# Mutational analysis of a minibinder against a beta/gamma crystallin domain

## The target and its site

The target was a beta/gamma crystallin domain-containing protein from Actinomycetes, and the sequence used may represent a single domain.

Target sequence: MLATVGITAALLVGGSTSANAINRWSCGSQYLNLVSTSTTCWANAGYASVTLYGVYSISSGNNAGYVQGSNGTTYFSKWQAKSIPTQTISGIRIY

The starting design was a helical minibinder of 78 residues: SRFYRFRDRFMQRLERYSRRISPRYQRIFDVRMEMFEVLLDRLEAAGGAAAAEIKRQLEDLMREMEDDFDDFERELRQ

Modelled complex:
């Protein structure tokens, strides 16, 4: 008798996934930079669920959109640099 | 231009209300803003008659966005 329920669990390797094509990317002035001690950079339209600690600045590059954070949602236009209260970012939208 | 000013003011309004925007209205505004950015990109690349048509589309979109925001505010006051 094979009680091989573990194989179905293997299909859950990813757990929660981001719904869109927006991806972590190389940093550069044309990309969305979410600045912290460990800055992350993002490209392509879409929405990403994230957990980014200690973000205090946004450099949007050629992207408009918003970030959702512990301090509220901050909208950005293209080629904008904004300071924000240091916070945890939980979502990123690039239009 | 008036289109960029409208877009910036609209984003400021969204930011001001951000904690009160329901998932339904967030989806509506996301669709509208995405289209607005597409049309702005097209306008920057266009000339002559093509630019005029894009401007008409932006004007129509601005009216739709104002109506959406009015509906949103009305719903908040319920």
């Amino acid at each position: 008798m094979l009680a091989t329920v573990g194989i179905t669990a293997a299909l859950l390797v990813g757990g929660s996934t981001s719904a869109n094509a927006i991806n972590r990317w190389s940093c550069g002035s044309q990309y969305l930079n979410l600045v912290s001690t460990s800055t992350t950079c993002w490209a392509n339209a879409g929405y990403a669920s994230v957990t980014l600690y200690g973000v205090y600045s946004i450099s949007s590059g050629n992207n408009a959109g918003y970030v959702q954070g512990s301090n509220g949602t901050t909208y950005f236009s293209k080629w904008q640099a904004k300071s924000i209260p240091t916070q945890t970012i939980s979502g990123i939208r690039i239009y | 231009s008036r289109f960029y000013r409208f877009r910036d003011r609209f984003m400021q309004r969204l930011e001001r209300y951000s904690r009160r925007i329901s998932p339904r209205y967030q989806r509506i505004f996301d669709v509208r803003m995405e289209m607005f950015e597409v049309l702005l990109d097209r306008l920057e690349a266009a000339g002559g008659a093509a630019a005029a048509e894009i401007k008409r589309q932006l004007e129509d979109l601005m009216r739709e966005m104002e109506d959406d925001f009015d509906d949103f505010e009305r719903e908040l006051r319920q």

The site on the target combined strand residues, notably Tyr66, Thr73, Tyr75, Lys82 and Arg93, with loop residues including Asn71, Ser77, Lys78 and Tyr95. It thus offered aromatic rings, hydrogen-bonding groups and positive charges, which the binder faced with its first two helices and the loop between them.

All structures and changes in binding were computed, and none was confirmed experimentally. Each step mutated the parent, meaning the best design up to that point, and mutations were carried forward only when the variant replaced it.

## Step 1: p.Leu14Val

With p.Leu14Val, in helix 1, predicted affinity fell sharply. Valine still touched target Tyr75, as leucine had, but binder Glu15 lost its salt bridge to target Lys82. The shorter, beta-branched side chain probably fitted the ring less well, and valine is also less suited to helices.

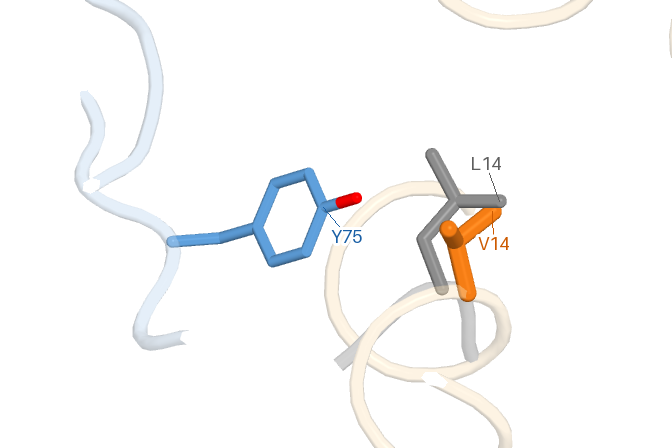
p.Leu14Val beside target Tyr75, with the old binder laid onto the new pose; in close-ups the old side chain is gray, the new one orange and target residues blue. In every panel, a dashed line is a polar contact in that particular model; the text follows the consensus of the predictions, so the two can differ.

## Step 2: p.Ile21Leu

The loop mutation p.Ile21Leu left predicted affinity essentially unchanged, and the parent was retained. Both isomers only grazed target Tyr75, so their branching apparently mattered little.

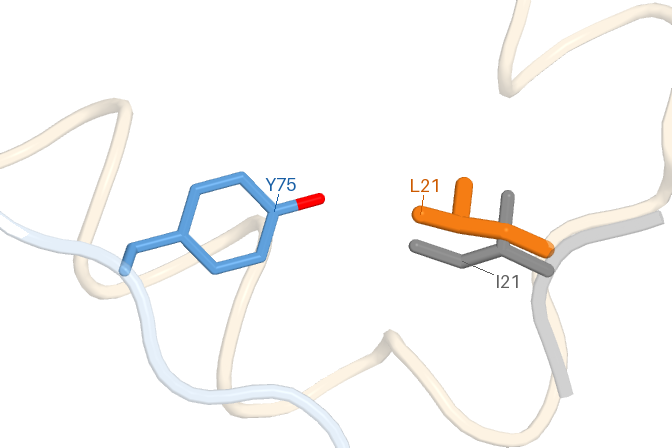
p.Ile21Leu with target Tyr75.

## Step 3: p.Glu15Met

In helix 1, p.Glu15Met was expected to reduce affinity. Glutamate had rested against target Tyr75 and formed a salt bridge with target Lys82. Methionine kept the ring contact and reached target Thr74, but this nonpolar contact seemingly could not replace a polar interaction.

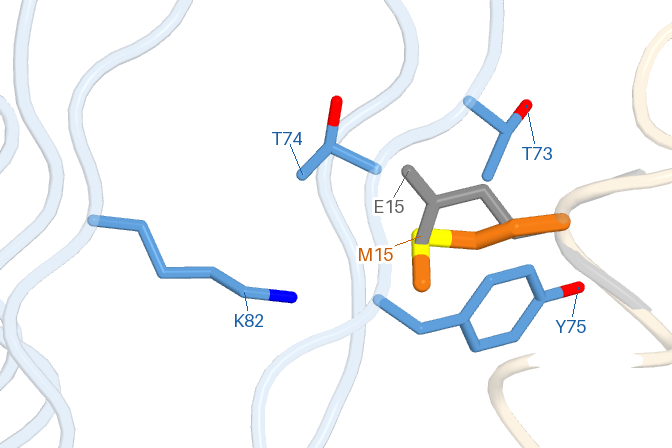
p.Glu15Met with target Thr73, Thr74, Tyr75 and Lys82.

## Step 4: p.Leu14Phe

The calculation strongly disfavored p.Leu14Phe. Phenylalanine preserved leucine's contact with target Tyr75, while binder Gln26 lost its packing against target Tyr66. Since both a smaller and a larger hydrophobic residue had fared badly, shape appeared to matter at position 14.

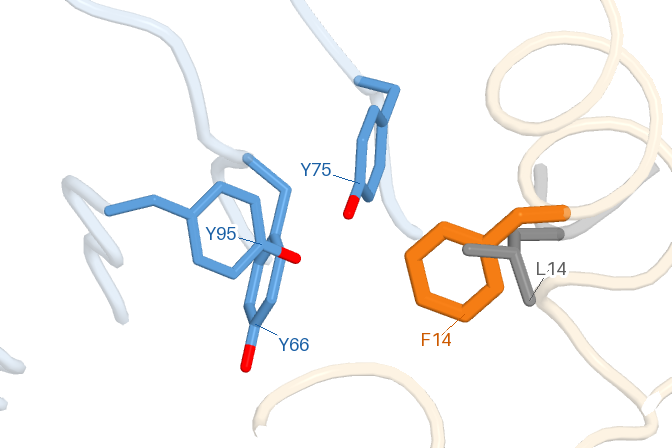
p.Leu14Phe with target Tyr66, Tyr75 and Tyr95.

## Step 5: p.Glu34Arg

The charge reversal p.Glu34Arg, in helix 2, made no appreciable difference to predicted affinity and was not kept. Like glutamate, arginine lay against target Tyr95, and it added a hydrogen bond to that residue's backbone and a contact with target Ala45. Binder Glu37 gained a salt bridge to target Lys78, while binder Ser18 left target Thr73. The additional contacts brought no evident net benefit.

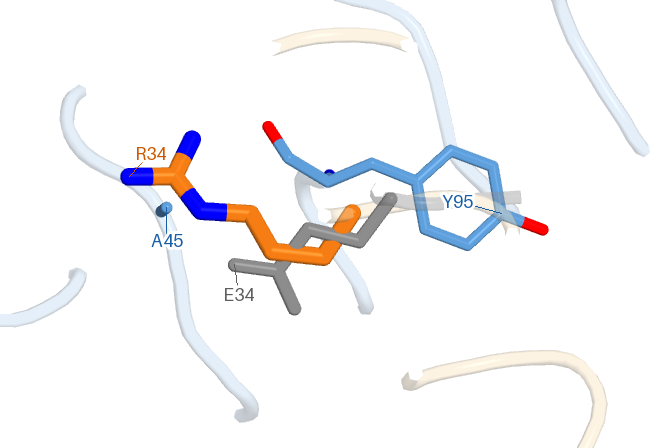
p.Glu34Arg with target Ala45 and Tyr95.

## Step 6: p.Asp30Glu and p.Met33Phe

Combining p.Asp30Glu and p.Met33Phe in helix 2 made binding less likely, by the model. Binder Asp30 had touched and hydrogen-bonded to target Tyr66 and paired with target Arg93, and binder Met33 had leaned on target Tyr95. The variant adopted a different pose in which neither new residue held a consistent contact. Either larger side chain might have disturbed the fit.

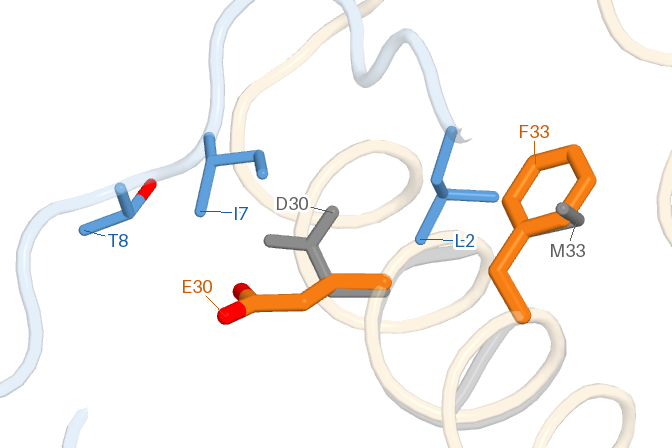
p.Asp30Glu and p.Met33Phe with target Leu2, Ile7 and Thr8, the old binder laid onto the new pose.

## Step 7: p.Glu15Leu and p.Ser18Gln

Together, p.Glu15Leu in helix 1 and p.Ser18Gln in the loop were expected to reduce affinity greatly. In the parent, Glu15 had engaged target Tyr75 and Lys82, and Ser18 had touched target Thr73. The variant could not be placed reliably, so its contacts were unknown. Loss of polarity at position 15 would be consistent with step 3, but added bulk at position 18 could also have contributed.

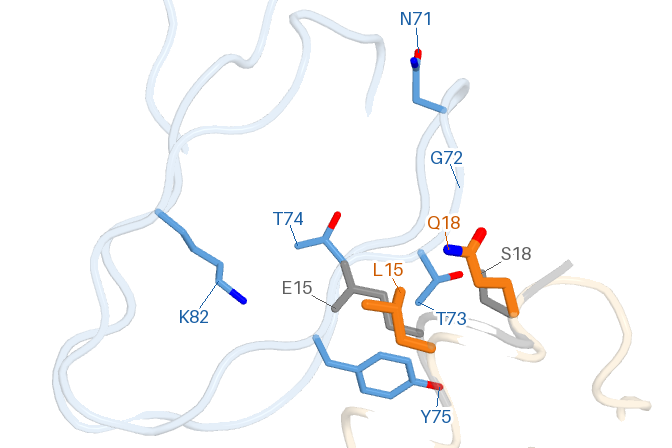
p.Glu15Leu and p.Ser18Gln with target Asn71 to Tyr75 and Lys82.

## Step 8: p.Asp8Asn and p.Gln26Glu

Predicted affinity dropped steeply with p.Asp8Asn in helix 1 and p.Gln26Glu in helix 2. The hydrogen bond from binder Asp8 to target Ser77 dwindled to a marginal contact. Binder Gln26 had rested on target Tyr66 and hydrogen-bonded to target Tyr75, whereas glutamate bonded to target Gln68 instead. Exchanging acids and amides preserves size but alters charge and hydrogen bonding, which may explain the loss, although the two effects were not separated.

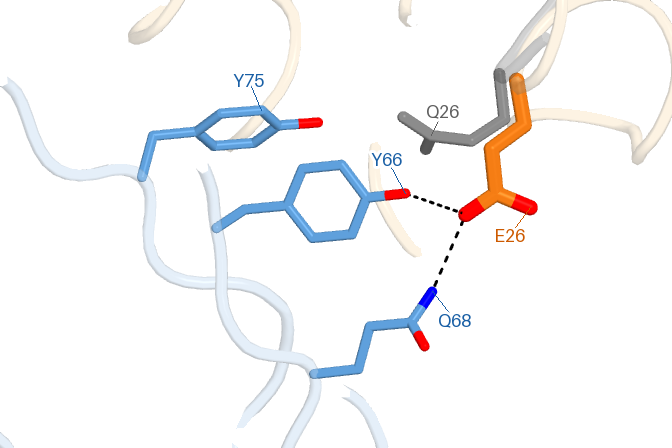
p.Gln26Glu with target Tyr66, Gln68 and Tyr75.

## Step 9: p.Glu15Gln

The calculation favored p.Glu15Gln, and this variant became the parent. Glutamine gave up the salt bridge to target Lys82, stayed against target Tyr75 and formed hydrogen bonds to the backbone of target Thr73 and Tyr75. Elsewhere, binder Asp30 gained packing and a hydrogen bond with target Tyr95, binder Glu37 paired with target Lys78, and binder Ser18 left target Thr73.

An amide can both donate and accept hydrogen bonds, which suits the exposed backbone of a strand. This probably explains why glutamine could dispense with the salt bridge when methionine could not.

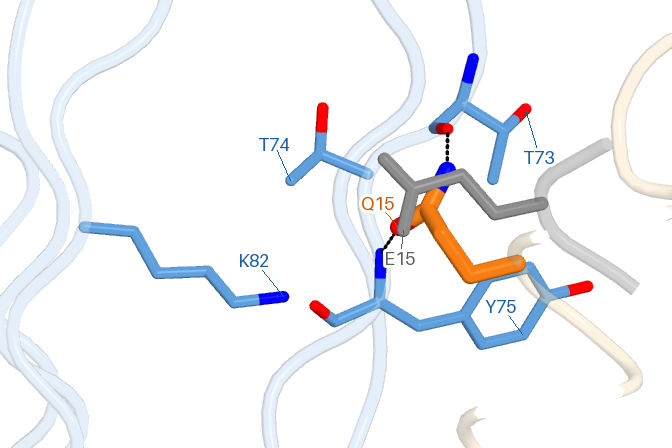
p.Glu15Gln with target Thr73, Thr74, Tyr75 and Lys82.

## Step 10: p.Asp30Met

By the model, p.Asp30Met made binding much less likely. Aspartate had touched and hydrogen-bonded to target Tyr66 and Tyr95 while pairing with target Arg93. No dependable pose emerged with methionine, which lacks the carboxylate that presumably tied these residues together.

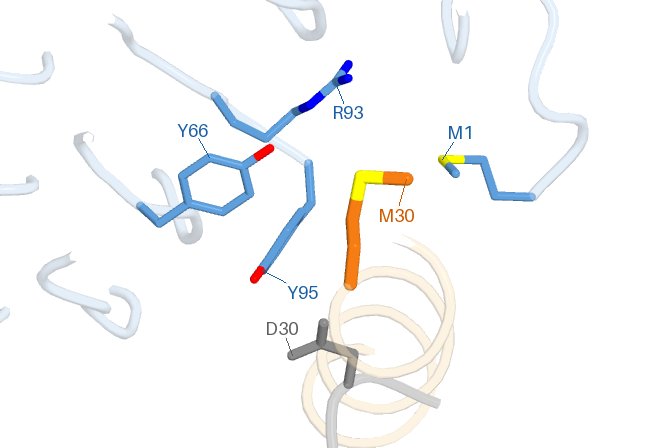
p.Asp30Met with target Met1, Tyr66, Arg93 and Tyr95.

## Step 11: p.Leu14Gln

A large fall in predicted affinity followed p.Leu14Gln. Glutamine retained the contact with target Tyr75 and added a hydrogen bond to it. However, binder Asp30 lost its hydrogen bond to target Tyr95 while settling against target Arg93, and binder Glu37 lost contact with the same tyrosine. The new bond apparently did not compensate for leucine's nonpolar fit.

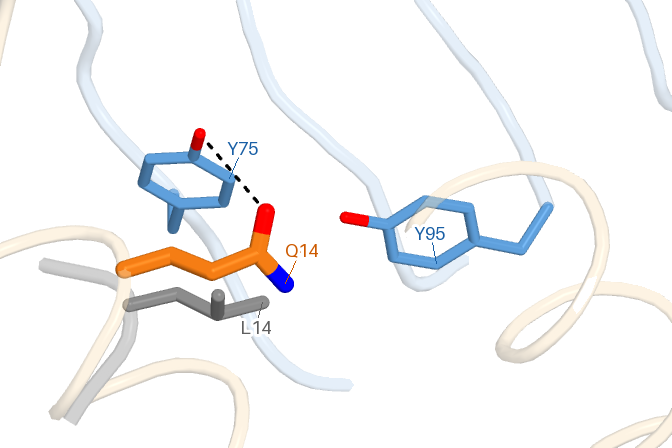
p.Leu14Gln with target Tyr75 and Tyr95.

## Step 12: p.Gln15Gly

The mutation p.Gln15Gly was heavily disfavored by the calculation. Glycine lost the hydrogen bonds to the backbone of target Thr73 and Tyr75 and scarcely reached the latter. Binder Asp30 again gained contact with target Arg93 and lost its bond to target Tyr95. Removal of the amide was the likely cause, perhaps compounded by glycine's tendency to loosen helices.

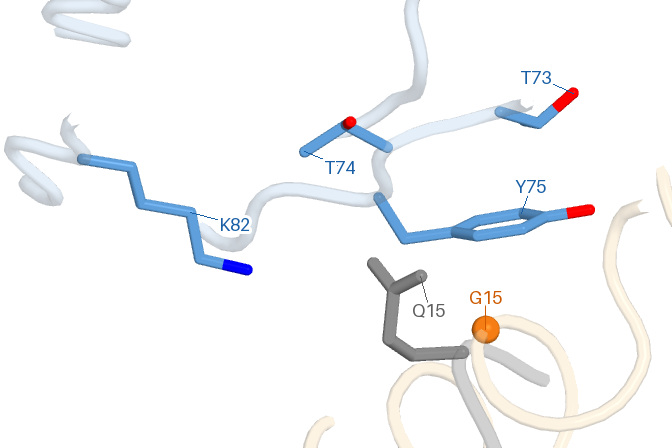
p.Gln15Gly with target Thr73, Thr74, Tyr75 and Lys82.

## Step 13: p.Tyr4Glu

Early in helix 1, p.Tyr4Glu was expected to enhance affinity and was carried forward. Neither residue made lasting contact with the target, so the contacts did not explain the gain. An acid might stabilize this arginine-rich helix end, but that remained conjecture.

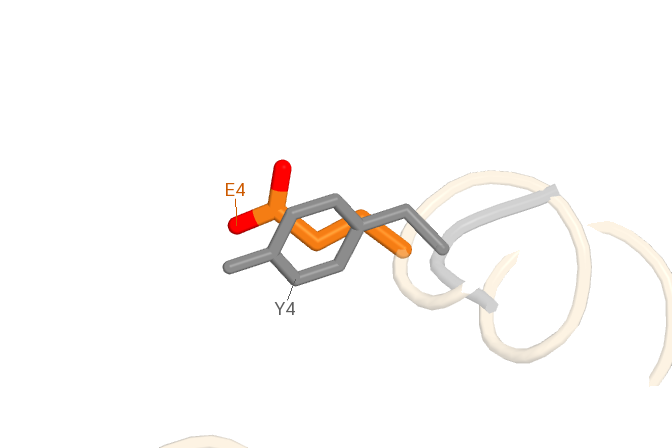
p.Tyr4Glu, with no target residue close enough to be drawn.

## Step 14: p.Glu37Asp

Shortening a helix 2 acid through p.Glu37Asp lowered predicted affinity substantially. Glutamate had formed a salt bridge with target Lys78 and lain against target Tyr95, whereas aspartate only brushed these residues and target Ala64. Binder Met11 also shifted from target Tyr95 to target Phe76. Because the charge was unchanged, the missing reach was the probable cause.

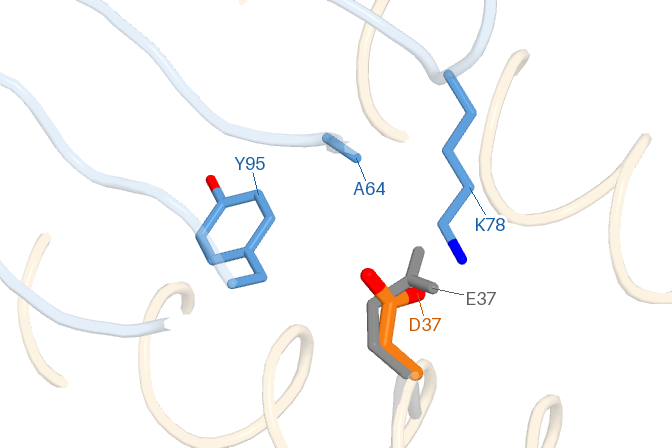
p.Glu37Asp with target Ala64, Lys78 and Tyr95.

## Step 15: p.Arg2Met and p.Leu40Met

Predicted affinity rose with p.Arg2Met in helix 1 and p.Leu40Met in helix 2, and both entered the parent. Neither position engaged the target consistently, before or after. Binder Met11 gained contacts with target Phe76 and Ser77, while binder Asp41 lost its salt bridge to target Lys78. The benefit may have come from an indirect adjustment of the helices and could not be assigned to either mutation.

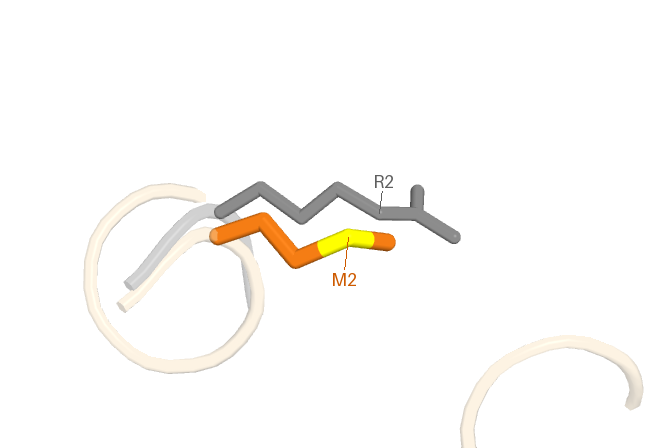
p.Arg2Met, with no target residue near enough to appear.

## Step 16: p.Asp8Asn and p.Gln15Glu

The pair p.Asp8Asn and p.Gln15Glu left the design far less likely to bind, by the model. Asparagine kept aspartate's hydrogen bond to target Ser77, although binder Met11 lost contact with that serine. Glutamate remained against target Tyr75 and recovered the salt bridge to target Lys82, but forfeited the bonds to the target backbone. The result agreed with step 9, though p.Asp8Asn, never tested alone, may have shared responsibility.

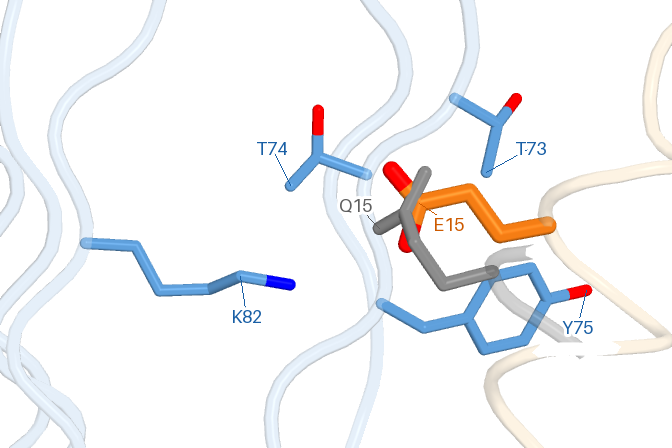
p.Gln15Glu with target Thr73, Thr74, Tyr75 and Lys82.

## Step 17: p.Arg19Gln

The calculation was indifferent to p.Arg19Gln, in the loop, and the parent stood. Arginine had only skimmed target Asn71, whereas glutamine hydrogen-bonded to its backbone. Such a peripheral bond may gain little over hydrogen bonding to water.

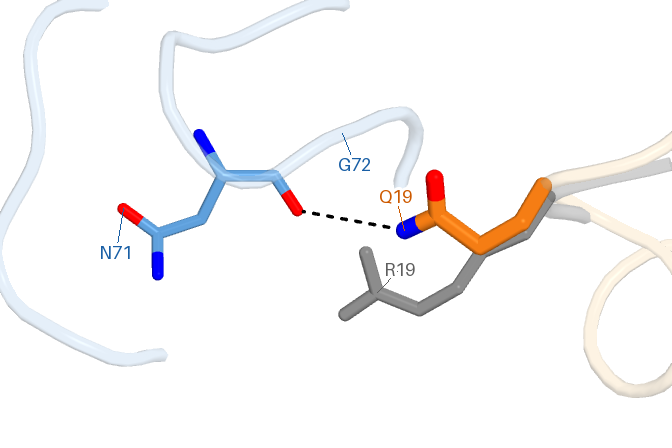
p.Arg19Gln with target Asn71 and Gly72.

## Step 18: p.Arg19Thr

Predicted affinity stayed about level with p.Arg19Thr, which was not retained. The shorter threonine lost even the faint contact with target Asn71, suggesting that position 19 contributed little.

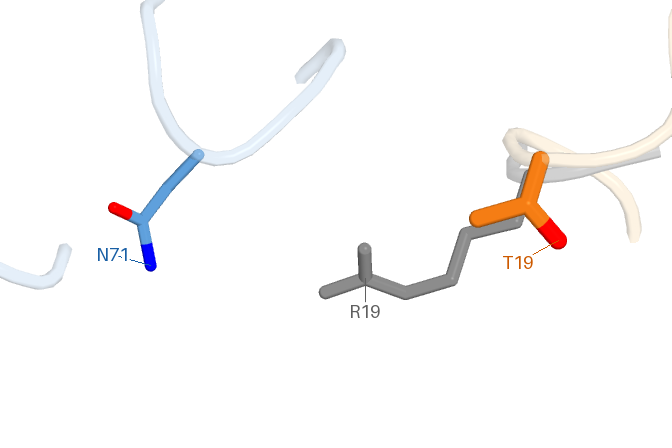
p.Arg19Thr with target Asn71.

## Step 19: p.Asp30Trp

A severe reduction in affinity was expected from p.Asp30Trp. In place of aspartate's network with target Tyr66, Arg93 and Tyr95, the model found no trustworthy arrangement of the complex. Although tryptophan can stack with tyrosines, it was probably too bulky here and offered no charge to the arginine.

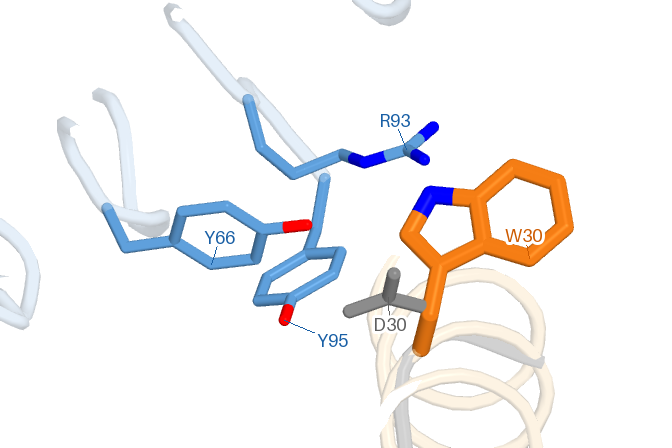
p.Asp30Trp with target Tyr66, Arg93 and Tyr95, the variant laid onto the earlier design's pose.

## The final design

The best design arose in step 15 and carried p.Arg2Met, p.Tyr4Glu, p.Glu15Gln and p.Leu40Met. The calculation favored it strongly over the starting design and modelled its interface with confidence.

Final sequence: SMFERFRDRFMQRLQRYSRRISPRYQRIFDVRMEMFEVLMDRLEAAGGAAAAEIKRQLEDLMREMEDDFDDFERELRQ

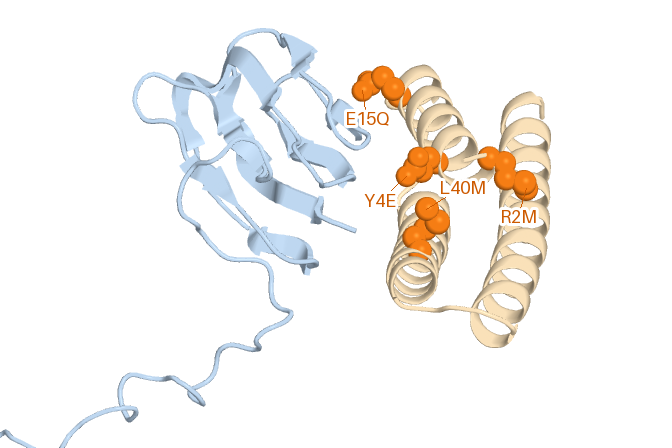
The final complex, with the target pale blue, the binder pale orange and side chains that differ from the start as orange spheres.

## What the target wants from a binder

Around target Tyr75, the predictions favored leucine at binder position 14 and glutamine at position 15, the former apparently for its nonpolar shape and the latter for its bonds to the strand backbone. Around target Tyr66, Arg93 and Tyr95, they favored a compact aspartate at position 30. At position 37, they favored glutamate, long enough to reach target Lys78 across a contact with target Tyr95.

Binder Met11, never mutated, lay against target Gly65, Tyr75, Phe76, Ser77 and Tyr95 in the final model. Binder Asp8, Ser18, Gln26 and Met33 also contributed contacts, but were changed only in disfavored pairs, so their individual requirements remained uncertain. Positions 19, 21 and 34 tolerated the replacements tried, and some predicted gains came from positions outside the contact surface.

The predictions argued against resizing Leu14 or making it polar, removing the amide of Gln15, placing a large hydrophobic residue at position 30, or shortening Glu37. Overall, they favored side chains of the appropriate length and hydrogen-bonding character around the target's tyrosines, and an added contact was not in itself a sign of a better design.